# Mutating an antibody Fv against an Hfx-Cass5 protein

Target, an integron cassette protein with an Hfx-Cass5 domain from Saccharospirillum sp. MSK14-1: MIVEEISKIEILENGEMYLVLSSGGKEEYHNIYREAAEVYWDRERKAFKAPTPRKWSHVDWYKHIVSVAASGLRLSLQVSDNTIWVNVPEPTKSEILGLIK

Starting antibody Fv: VH: EVQLQESGPSLVKPSQTLSLTCSVTGDSVTSGIWSWIRKFPGNKLEYMGYISSSGSTNYHPSLKSRISITRDTSKNQHYLQLSSVTTEDTATYYCANQDRGYWGEGTLVTVSA VL: DIVLTQSPATLSVTPGDSVSLSCRASQSVILALHWYQQKSHESPRLLIKYGFFLASGIPSRFSGSGSGTDFTLSINSVETEDFGMYFCQQLWGEPITFGGGTKLEIK

Backbone model:
Amino acid sequence: MIVEEISKIEILENGEMYLVLSSGGKEEYHNIYREAAEVYWDRERKAFKAPTPRKWSHVDWYKHIVSVAASGLRLSLQVSDNTIWVNVPEPTKSEILGLIK
Amino acid sequence: EVQLQESGPSLVKPSQTLSLTCSVTGDSVTSGIWSWIRKFPGNKLEYMGYISSSGSTNYHPSLKSRISITRDTSKNQHYLQLSSVTTEDTATYYCANQDRGYWGEGTLVTVSA
Amino acid sequence: DIVLTQSPATLSVTPGDSVSLSCRASQSVILALHWYQQKSHESPRLLIKYGFFLASGIPSRFSGSGSGTDFTLSINSVETEDFGMYFCQQLWGEPITFGGGTKLEIK
């Protein structure tokens, strides 16, 4: 399984969430759209992307993205001490960090 | 329409190498995760290993010394080799891309003297 | 290895009953869990992806729930075609592992 460090987690004004990879990713990560609905690779942002939540929380979308990356691409997406958090509410950040333990 | 078809011998002698071919039509073996799974008598499933889109492989630790998964992208095939087989390797062997729901029909391989 | 424990081992029901099948993981798999049906002499059929997403072509009487360590497959109003084996599979850790299965049989 390939380890990919997340350099930034960003929630945009419209509510879309991006998990940016330190490595910049690979062309094959585009294929994630074949593995699950509404999860995409954004080539320009070098990130896996989730839509603005409707019924799910951002934490639910985080769980889904990391699960799809593991299952469909054999990628271990990892938050690290170097991860930058942009426009992420503190309760959301704490909950995501709690999944890592 | 995507189809996977296993081919190879149905009978292998102990100590020999089991060799199976998975032929894929309707999708590319260079896209996604392509795997081998076997079902033992008694309905027990074992995930044997995979080859990724990049060609990297990963194997079940109990098989690591005996297993090889390879591919031929020009034929759109991937392959299983399992060396030094014993009667405990008797199973139905499947090739698959599980996240996409692609499974071959399976092939029963019997290891017997 | 992540061990998946399925219960019950056998479930005997009458067509029209609603049932739930359990899969418990020895450690969290987040949502990286799939459910399969396998009938005699057939290949496994993907039912549910990522804990609760219905796979293409699967009837809506099937549903999945759970995350982390506890997962459930539910069949609302079992039909005669639903009898067979049901397996869960985790794809979070390596090695990838399957549960031992639940046999759904006619009462």
């Amino acid at each position: 399984m390939i380890v990919e460090e997340i350099s930034k987690i960003e929630i945009l004004e419209n509510g879309e969430m991006y998990l940016v990879l330190s490595s910049g990713g690979k062309e094959e990560y585009h294929n994630i759209y074949r593995e699950a609905a509404e999860v995409y690779w954004d080539r320009e942002r070098k990130a896996f992307k989730a839509p603005t939540p409707r019924k799910w929380s951002h934490v639910d979308w985080y769980k889904h993205i990391v699960s799809v990356a593991a299952s469909g691409l054999r990628l271990s997406l990892q938050v690290s001490d170097n991860t930058i958090w942009v426009n992420v509410p503190e309760p959301t950040k704490s909950e995501i960090l709690g999944l890592i333990k | 329409e995507v189809q996977l078809q296993e081919s190879g011998p149905s009978l292998v002698k102990p100590s020999q190498t089991l060799s199976l071919t998975c032929s894929v039509t309707g999708d590319s073996v260079t896209s996604g995760i392509w795997s081998w799974i076997r079902k033992f008598p008694g309905n027990k499933l074992e995930y044997m290993g995979y080859i990724s889109s990049s060609g990297s492989t990963n194997y079940h630790p109990s098989l690591k010394s005996r297993i090889s998964i390879t591919r031929d992208t020009s034929k759109n095939q991937h392959y299983l080799q399992l060396s030094s087989v014993t009667t405990e390797d008797t199973a139905t062997y499947y090739c698959a891309n599980q996240d996409r729901g692609y499974w071959g029909e399976g092939t029963l391989v019997t290891v017997s003297a | 290895d992540i061990v998946l424990t399925q219960s019950p081992a056998t479930l005997s029901v009458t067509p029209g009953d609603s049932v739930s099948l359990s899969c418990r993981a020895s450690q969290s798999v987040i949502l990286a869990l799939h459910w399969y049906q396998q009938k005699s002499h057939e290949s496994p059929r993907l039912l549910i992806k990522y804990g609760f997403f219905l796979a293409s072509g699967i009837p809506s009487r099937f549903s999945g729930s759970g995350s982390g360590t506890d997962f459930t497959l539910s069949i609302n109003s079992v039909e005669t075609e639903d009898f067979g084996m049901y397996f869960c599979q985790q794809l979070w850790g390596e090695p990838i592992t399957f549960g031992g299965g639940t046999k759904l049989e006619i009462k």

The site was largely helical, taking in target E28, N31, R34 and much of K63 to L73, with loop residues M1, E35, A36, W56 and R74. The heavy chain faced E28, R34 and E35, the light chain lay along the K63 to S71 stretch, and both reached R74.

Numbering is sequential along each chain. Binder residues are marked heavy or light, and unmarked residues are the target's. Every structure and effect on binding here came from computation, not experiment. Each design was compared with the parent sequence, the best one up to that point.

## Design 1: heavy R100V

The predicted consequence of heavy R100V was weaker binding. This CDR-H3 arginine had formed a salt bridge with E35 while resting against the like-charged R34. Valine made no lasting contact, and heavy D99 lost its hydrogen bonds to S71 and G72. New contacts elsewhere apparently did not compensate.

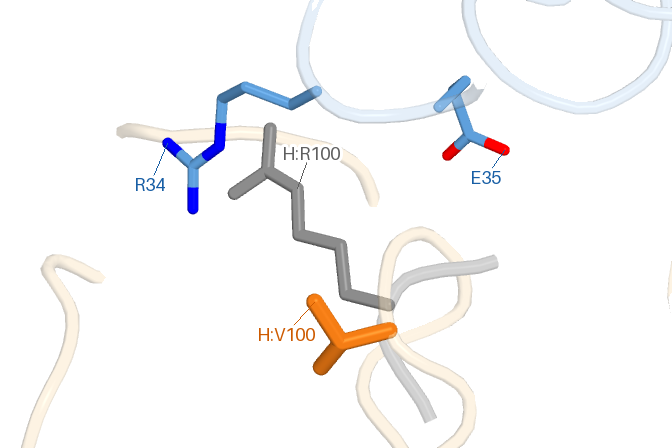
Heavy R100V beside R34 and E35, with the old side chain gray, the new one orange and target residues blue. In every panel, a dashed line is a polar contact in that particular model; the text follows the consensus of the predictions, so the two can differ.

## Design 2: heavy Y50Q

With heavy Y50Q applied, modelled binding was reduced. Both side chains lay against R74 from CDR-H2, but light Y50 lost a hydrogen bond to the E35 backbone. An aromatic ring may also suit arginine's flat, charged group better than a flexible amide does.

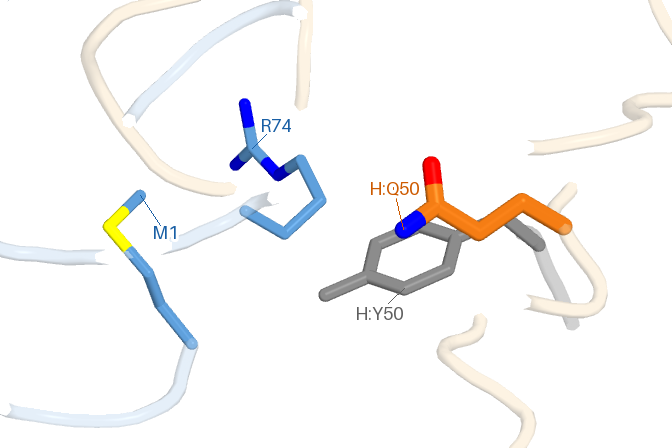
Heavy Y50Q with target M1 and R74.

## Design 3: light L31Y

With light L31Y in place, the binder was predicted to underperform the parent sequence. Tyrosine kept the CDR-L1 leucine's contacts with K63, H64 and S67, reached W56 and hydrogen-bonded to D60. These added contacts did not explain the decline.

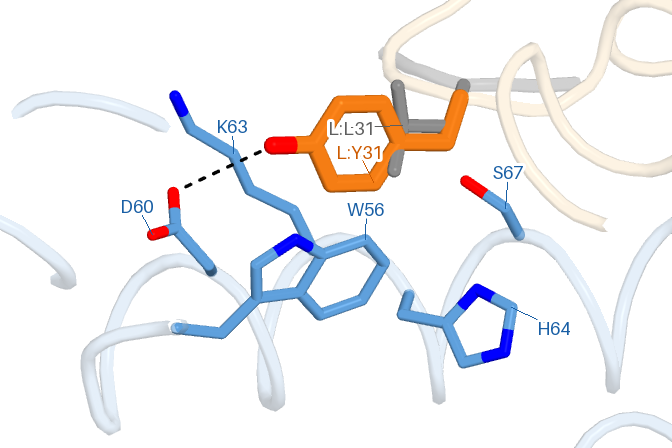
Light L31Y among target W56, D60, K63, H64 and S67.

## Design 4: light I96V

Light I96V made little difference to computed binding. The shorter CDR-L3 side chain only grazed R74, where isoleucine had packed, while heavy I33 gained contact with L73. A slightly smaller nonpolar residue seemed tolerable, but the parent sequence kept isoleucine.

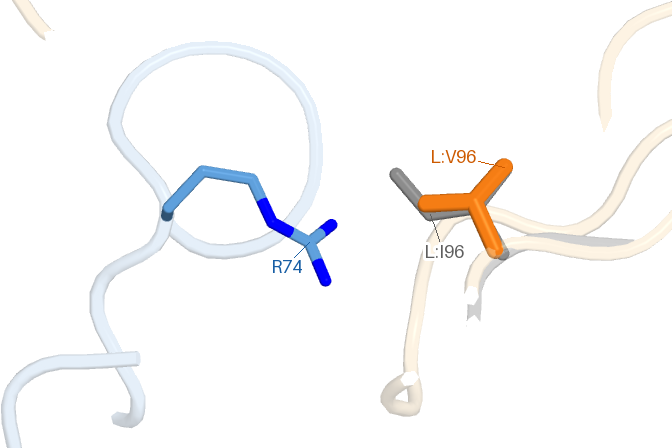
Light I96V beside target R74.

## Design 5: light V29F

The light V29F variant's predicted affinity sank below that of the parent sequence. Valine had only brushed S67, and phenylalanine found no stable contact. Light L31 lost its packing against H64, as did light W92 against S67, suggesting that extra bulk in CDR-L1 displaced its neighbours.

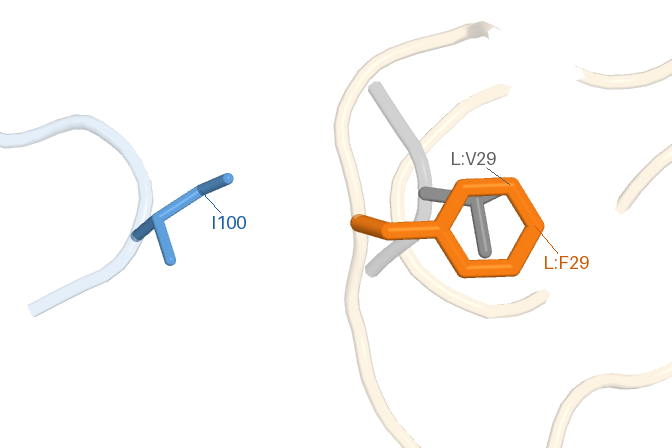
Light V29F with target I100.

## Design 6: light E94Y

With light E94Y, predicted affinity fell sharply. The CDR-L3 glutamate had formed a salt bridge with R74, touched M1 and hydrogen-bonded to its backbone. The variant could not be placed reliably on the target, so lost charge and added bulk were only possible causes.

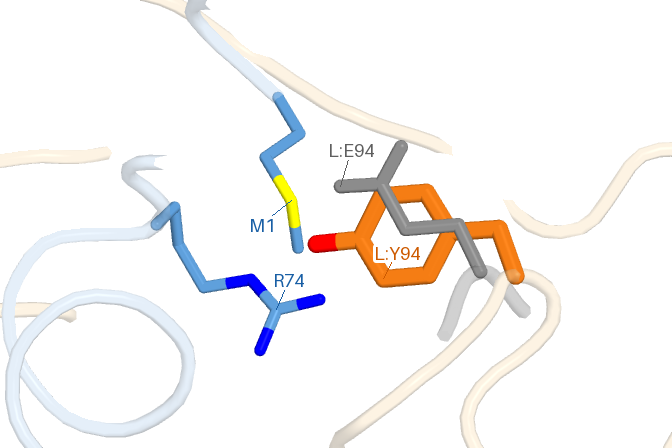
Light E94Y laid onto the earlier design's pose, with target M1 and R74.

## Design 7: heavy R100H

For heavy R100H, the computed result was poorer binding. Histidine stayed against R34 but lacked the salt bridge to E35, and heavy D99 again let go of S71 and G72. A shorter, mostly neutral side chain probably could not replace arginine's reach and charge.

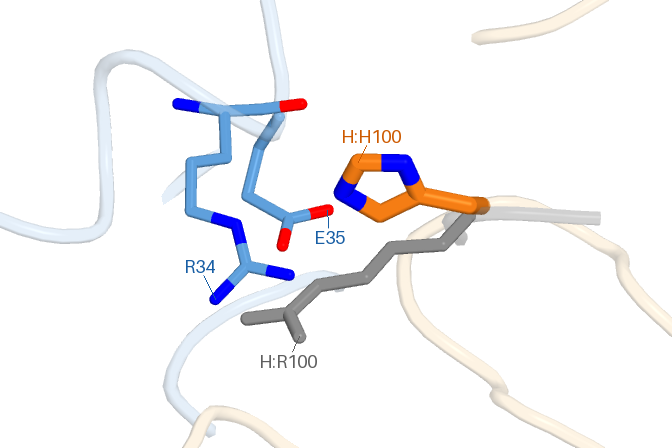
Heavy R100H beside target R34 and E35.

## Design 8: light E94D

With light E94D applied, predicted binding was enhanced. Aspartate preserved the R74 salt bridge and the hydrogen bond to the M1 backbone, although packing against M1 was lost. The shorter acid may have held the same partners while giving up less flexibility. This design became the parent sequence.

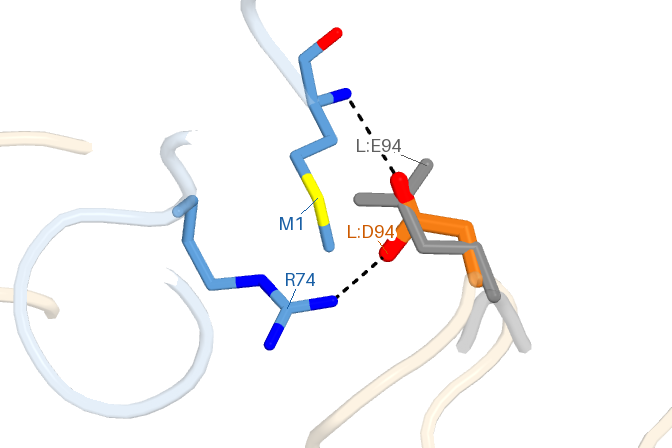
Light E94D with target M1 and R74.

## Design 9: light I30Q

Carrying light I30Q, the binder did worse than the parent sequence in the predictions. The CDR-L1 isoleucine had rested against K63, whereas glutamine merely skimmed K63, S67 and L99. Lysine's long hydrocarbon stem plausibly favored a nonpolar partner.

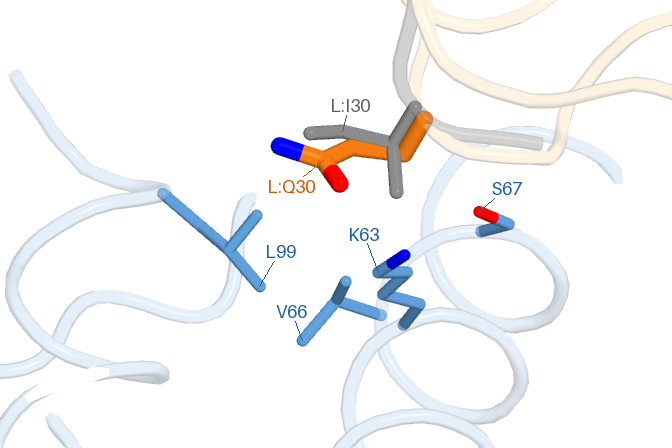
Light I30Q near target K63, V66, S67 and L99.

## Design 10: heavy S53R

Heavy S53R made modelled binding weaker. The CDR-H2 serine's hydrogen bond to E28 gave way to packing against N31, a salt bridge with E35 and a hydrogen bond to the G72 backbone. However, heavy R100, light Y50 and light W92 each lost a contact, so accommodating arginine may have cost more than it returned.

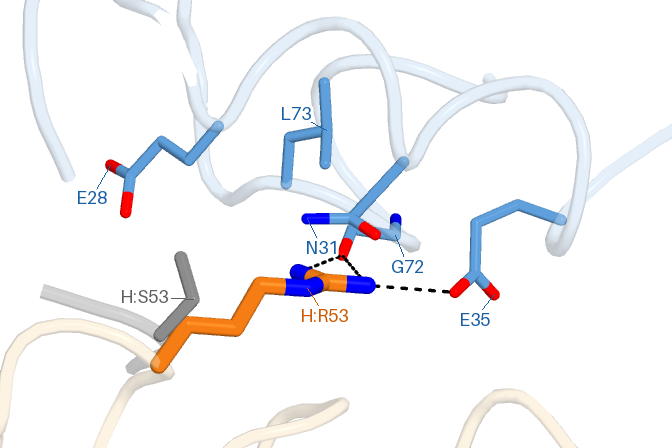
Heavy S53R among target E28, N31, E35, G72 and L73.

## Design 11: light A32N

The light A32N variant's expected affinity dropped far below that of the parent sequence. This CDR-L1 alanine had sat against S67 on the helix. No dependable model of the new complex emerged, but a space suited to a methyl group may have been too tight for an amide.

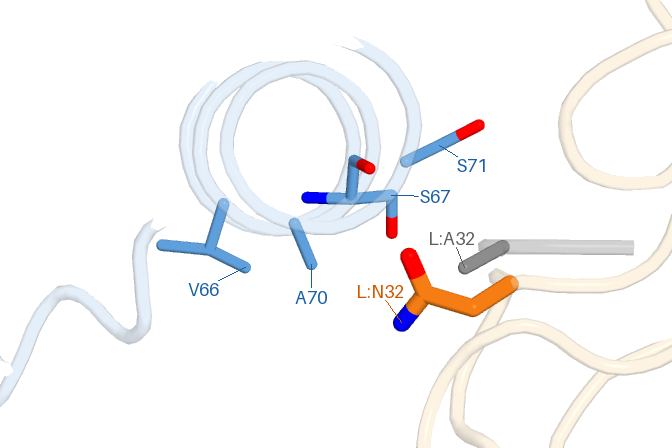
Light A32N laid onto the earlier design's pose, with target V66, S67, A70 and S71.

## Design 12: heavy S53F

With heavy S53F, computed affinity stayed about where it was. Phenylalanine exchanged the hydrogen bond to E28 for packing against E28, N31 and L73 and, unlike arginine, cost no contacts elsewhere. The trade seemed even, and serine was retained.

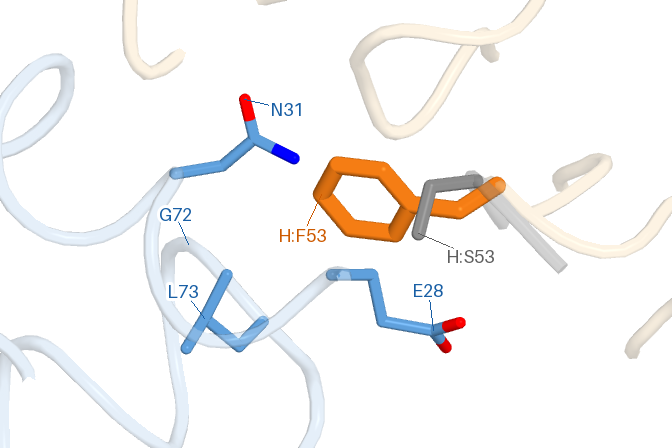
Heavy S53F among target E28, N31, G72 and L73.

## Design 13: heavy I33N

The modelled effect of heavy I33N was to worsen binding. In CDR-H1, packing against R74 was replaced by a hydrogen bond to the G72 backbone, and heavy Y50 gained one to R74. Nonpolar cover for that arginine was apparently worth more than the new polar contacts.

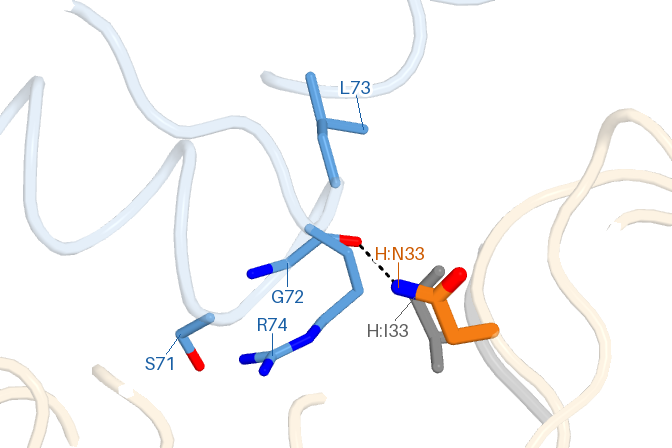
Heavy I33N beside target S71, G72, L73 and R74.

## Design 14: heavy R100W

With heavy R100W applied, binding was predicted to diminish. Tryptophan held neither R34 nor E35, and heavy D99 lost contact with S71, although heavy Q98 gained a hydrogen bond to E35. As with valine and histidine, the missing salt bridge was a likely cause.

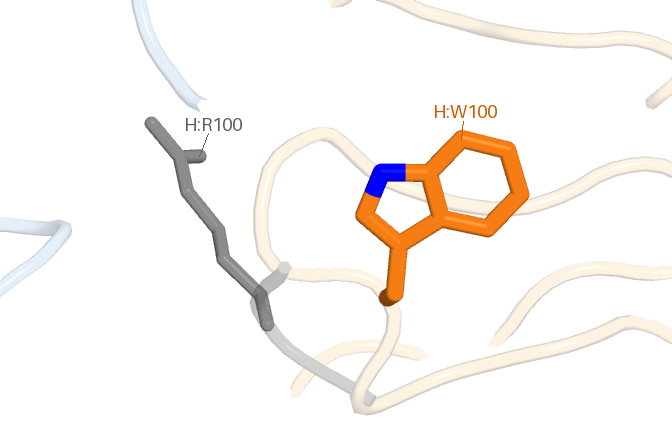
Heavy R100W with the old binder laid onto the new pose and no target residue close enough to draw.

## Design 15: light W92I

With light W92I in place, predicted binding fell far short of the parent sequence. The CDR-L3 tryptophan had spread across V66, S67 and A70. The variant's placement was uncertain, but isoleucine probably could not cover that helical face as the broad ring had.

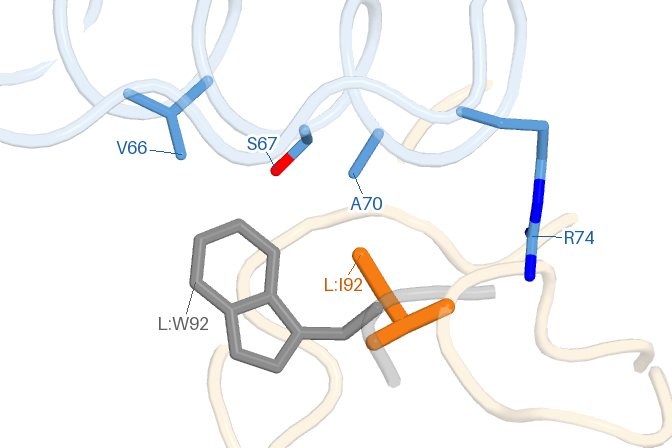
Light W92I with target V66, S67, A70 and R74.

## Design 16: heavy D99S

Heavy D99S made computed binding stronger. The CDR-H3 aspartate had hydrogen-bonded to S71 and the G72 backbone, but sat close to the negative E35. Serine gave up those bonds and formed one with E35 itself, so relief of charge repulsion was the likely benefit. The mutation joined light E94D in the parent sequence.

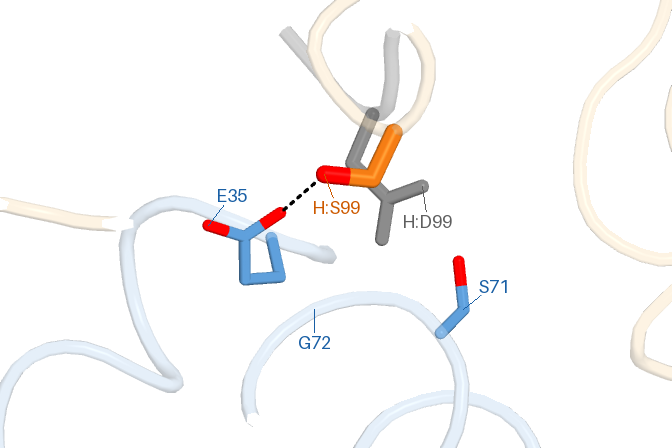
Heavy D99S beside target E35, S71 and G72.

## Design 17: light I96D

The light I96D variant's modelled affinity sank far beneath that of the parent sequence. Aspartate replaced packing against R74 with a salt bridge, but the light L91 backbone lost its hydrogen bond to R74, and light Y50 lost its bond to the E35 backbone. Stripping water from a second acid near light D94 may have outweighed the new attraction.

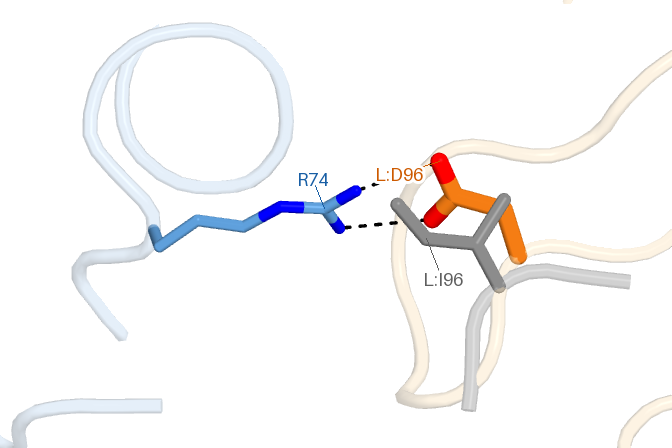
Light I96D beside target R74.

## Design 18: light L91A

With light L91A, predicted affinity rose. Alanine kept the CDR-L3 leucine's packing against S71 and its backbone hydrogen bond to R74. Heavy S31 gained a hydrogen bond to R34 and light D94 settled against M1, while light Y50 lost its bond to the E35 backbone. The smaller side chain perhaps let the loops seat better, and it was carried forward.

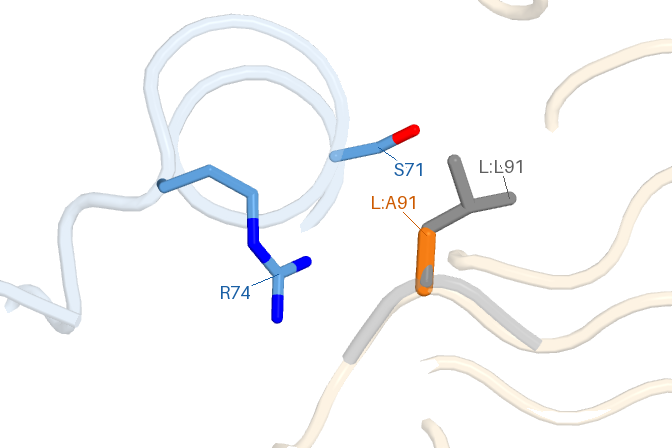
Light L91A with target S71 and R74.

## Light E94D, heavy D99S and light L91A together

The best design overall: VH: EVQLQESGPSLVKPSQTLSLTCSVTGDSVTSGIWSWIRKFPGNKLEYMGYISSSGSTNYHPSLKSRISITRDTSKNQHYLQLSSVTTEDTATYYCANQSRGYWGEGTLVTVSA VL: DIVLTQSPATLSVTPGDSVSLSCRASQSVILALHWYQQKSHESPRLLIKYGFFLASGIPSRFSGSGSGTDFTLSINSVETEDFGMYFCQQAWGDPITFGGGTKLEIK

With these three mutations, the Fv was predicted to bind far better than the starting antibody, and its interface was modelled with confidence.

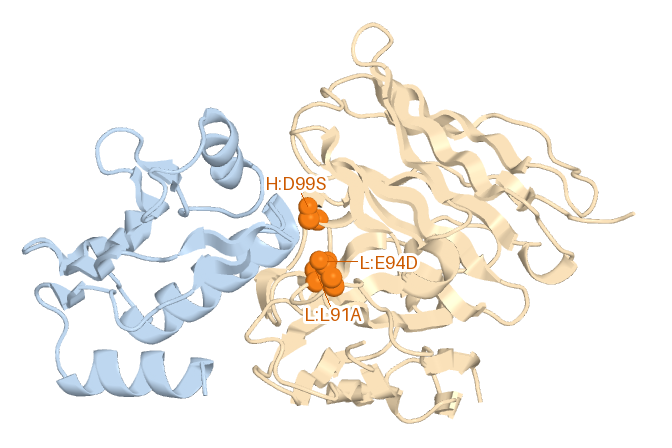
The whole final complex, with the target pale blue, the binder pale orange and the side chains of light E94D, heavy D99S and light L91A as orange spheres.

## What this target wanted from a binder

Around R74, the predictions favored a short acid at light 94 within a nonpolar and aromatic surround: heavy I33, heavy Y50 and isoleucine or valine at light 96. Near E35, they favored arginine at heavy 100 and a small, neutral hydrogen-bonding residue at heavy 99. Heavy 53 accepted serine or phenylalanine.

Along the helix, they favored the broad ring of light W92, aliphatic residues at light 29 to 31, and alanine at light 32 and 91. Light Y50, F52 and F53 also covered the helix and W56, and heavy D27 paired with R34, though none of these was varied.

The predictions argued against extra bulk at light 29, 31 and 32, arginine at heavy 53, loss of charge at light 94 or heavy 100, and polar replacements for packing residues, especially an acid at light 96, even where these offered a new hydrogen bond or salt bridge.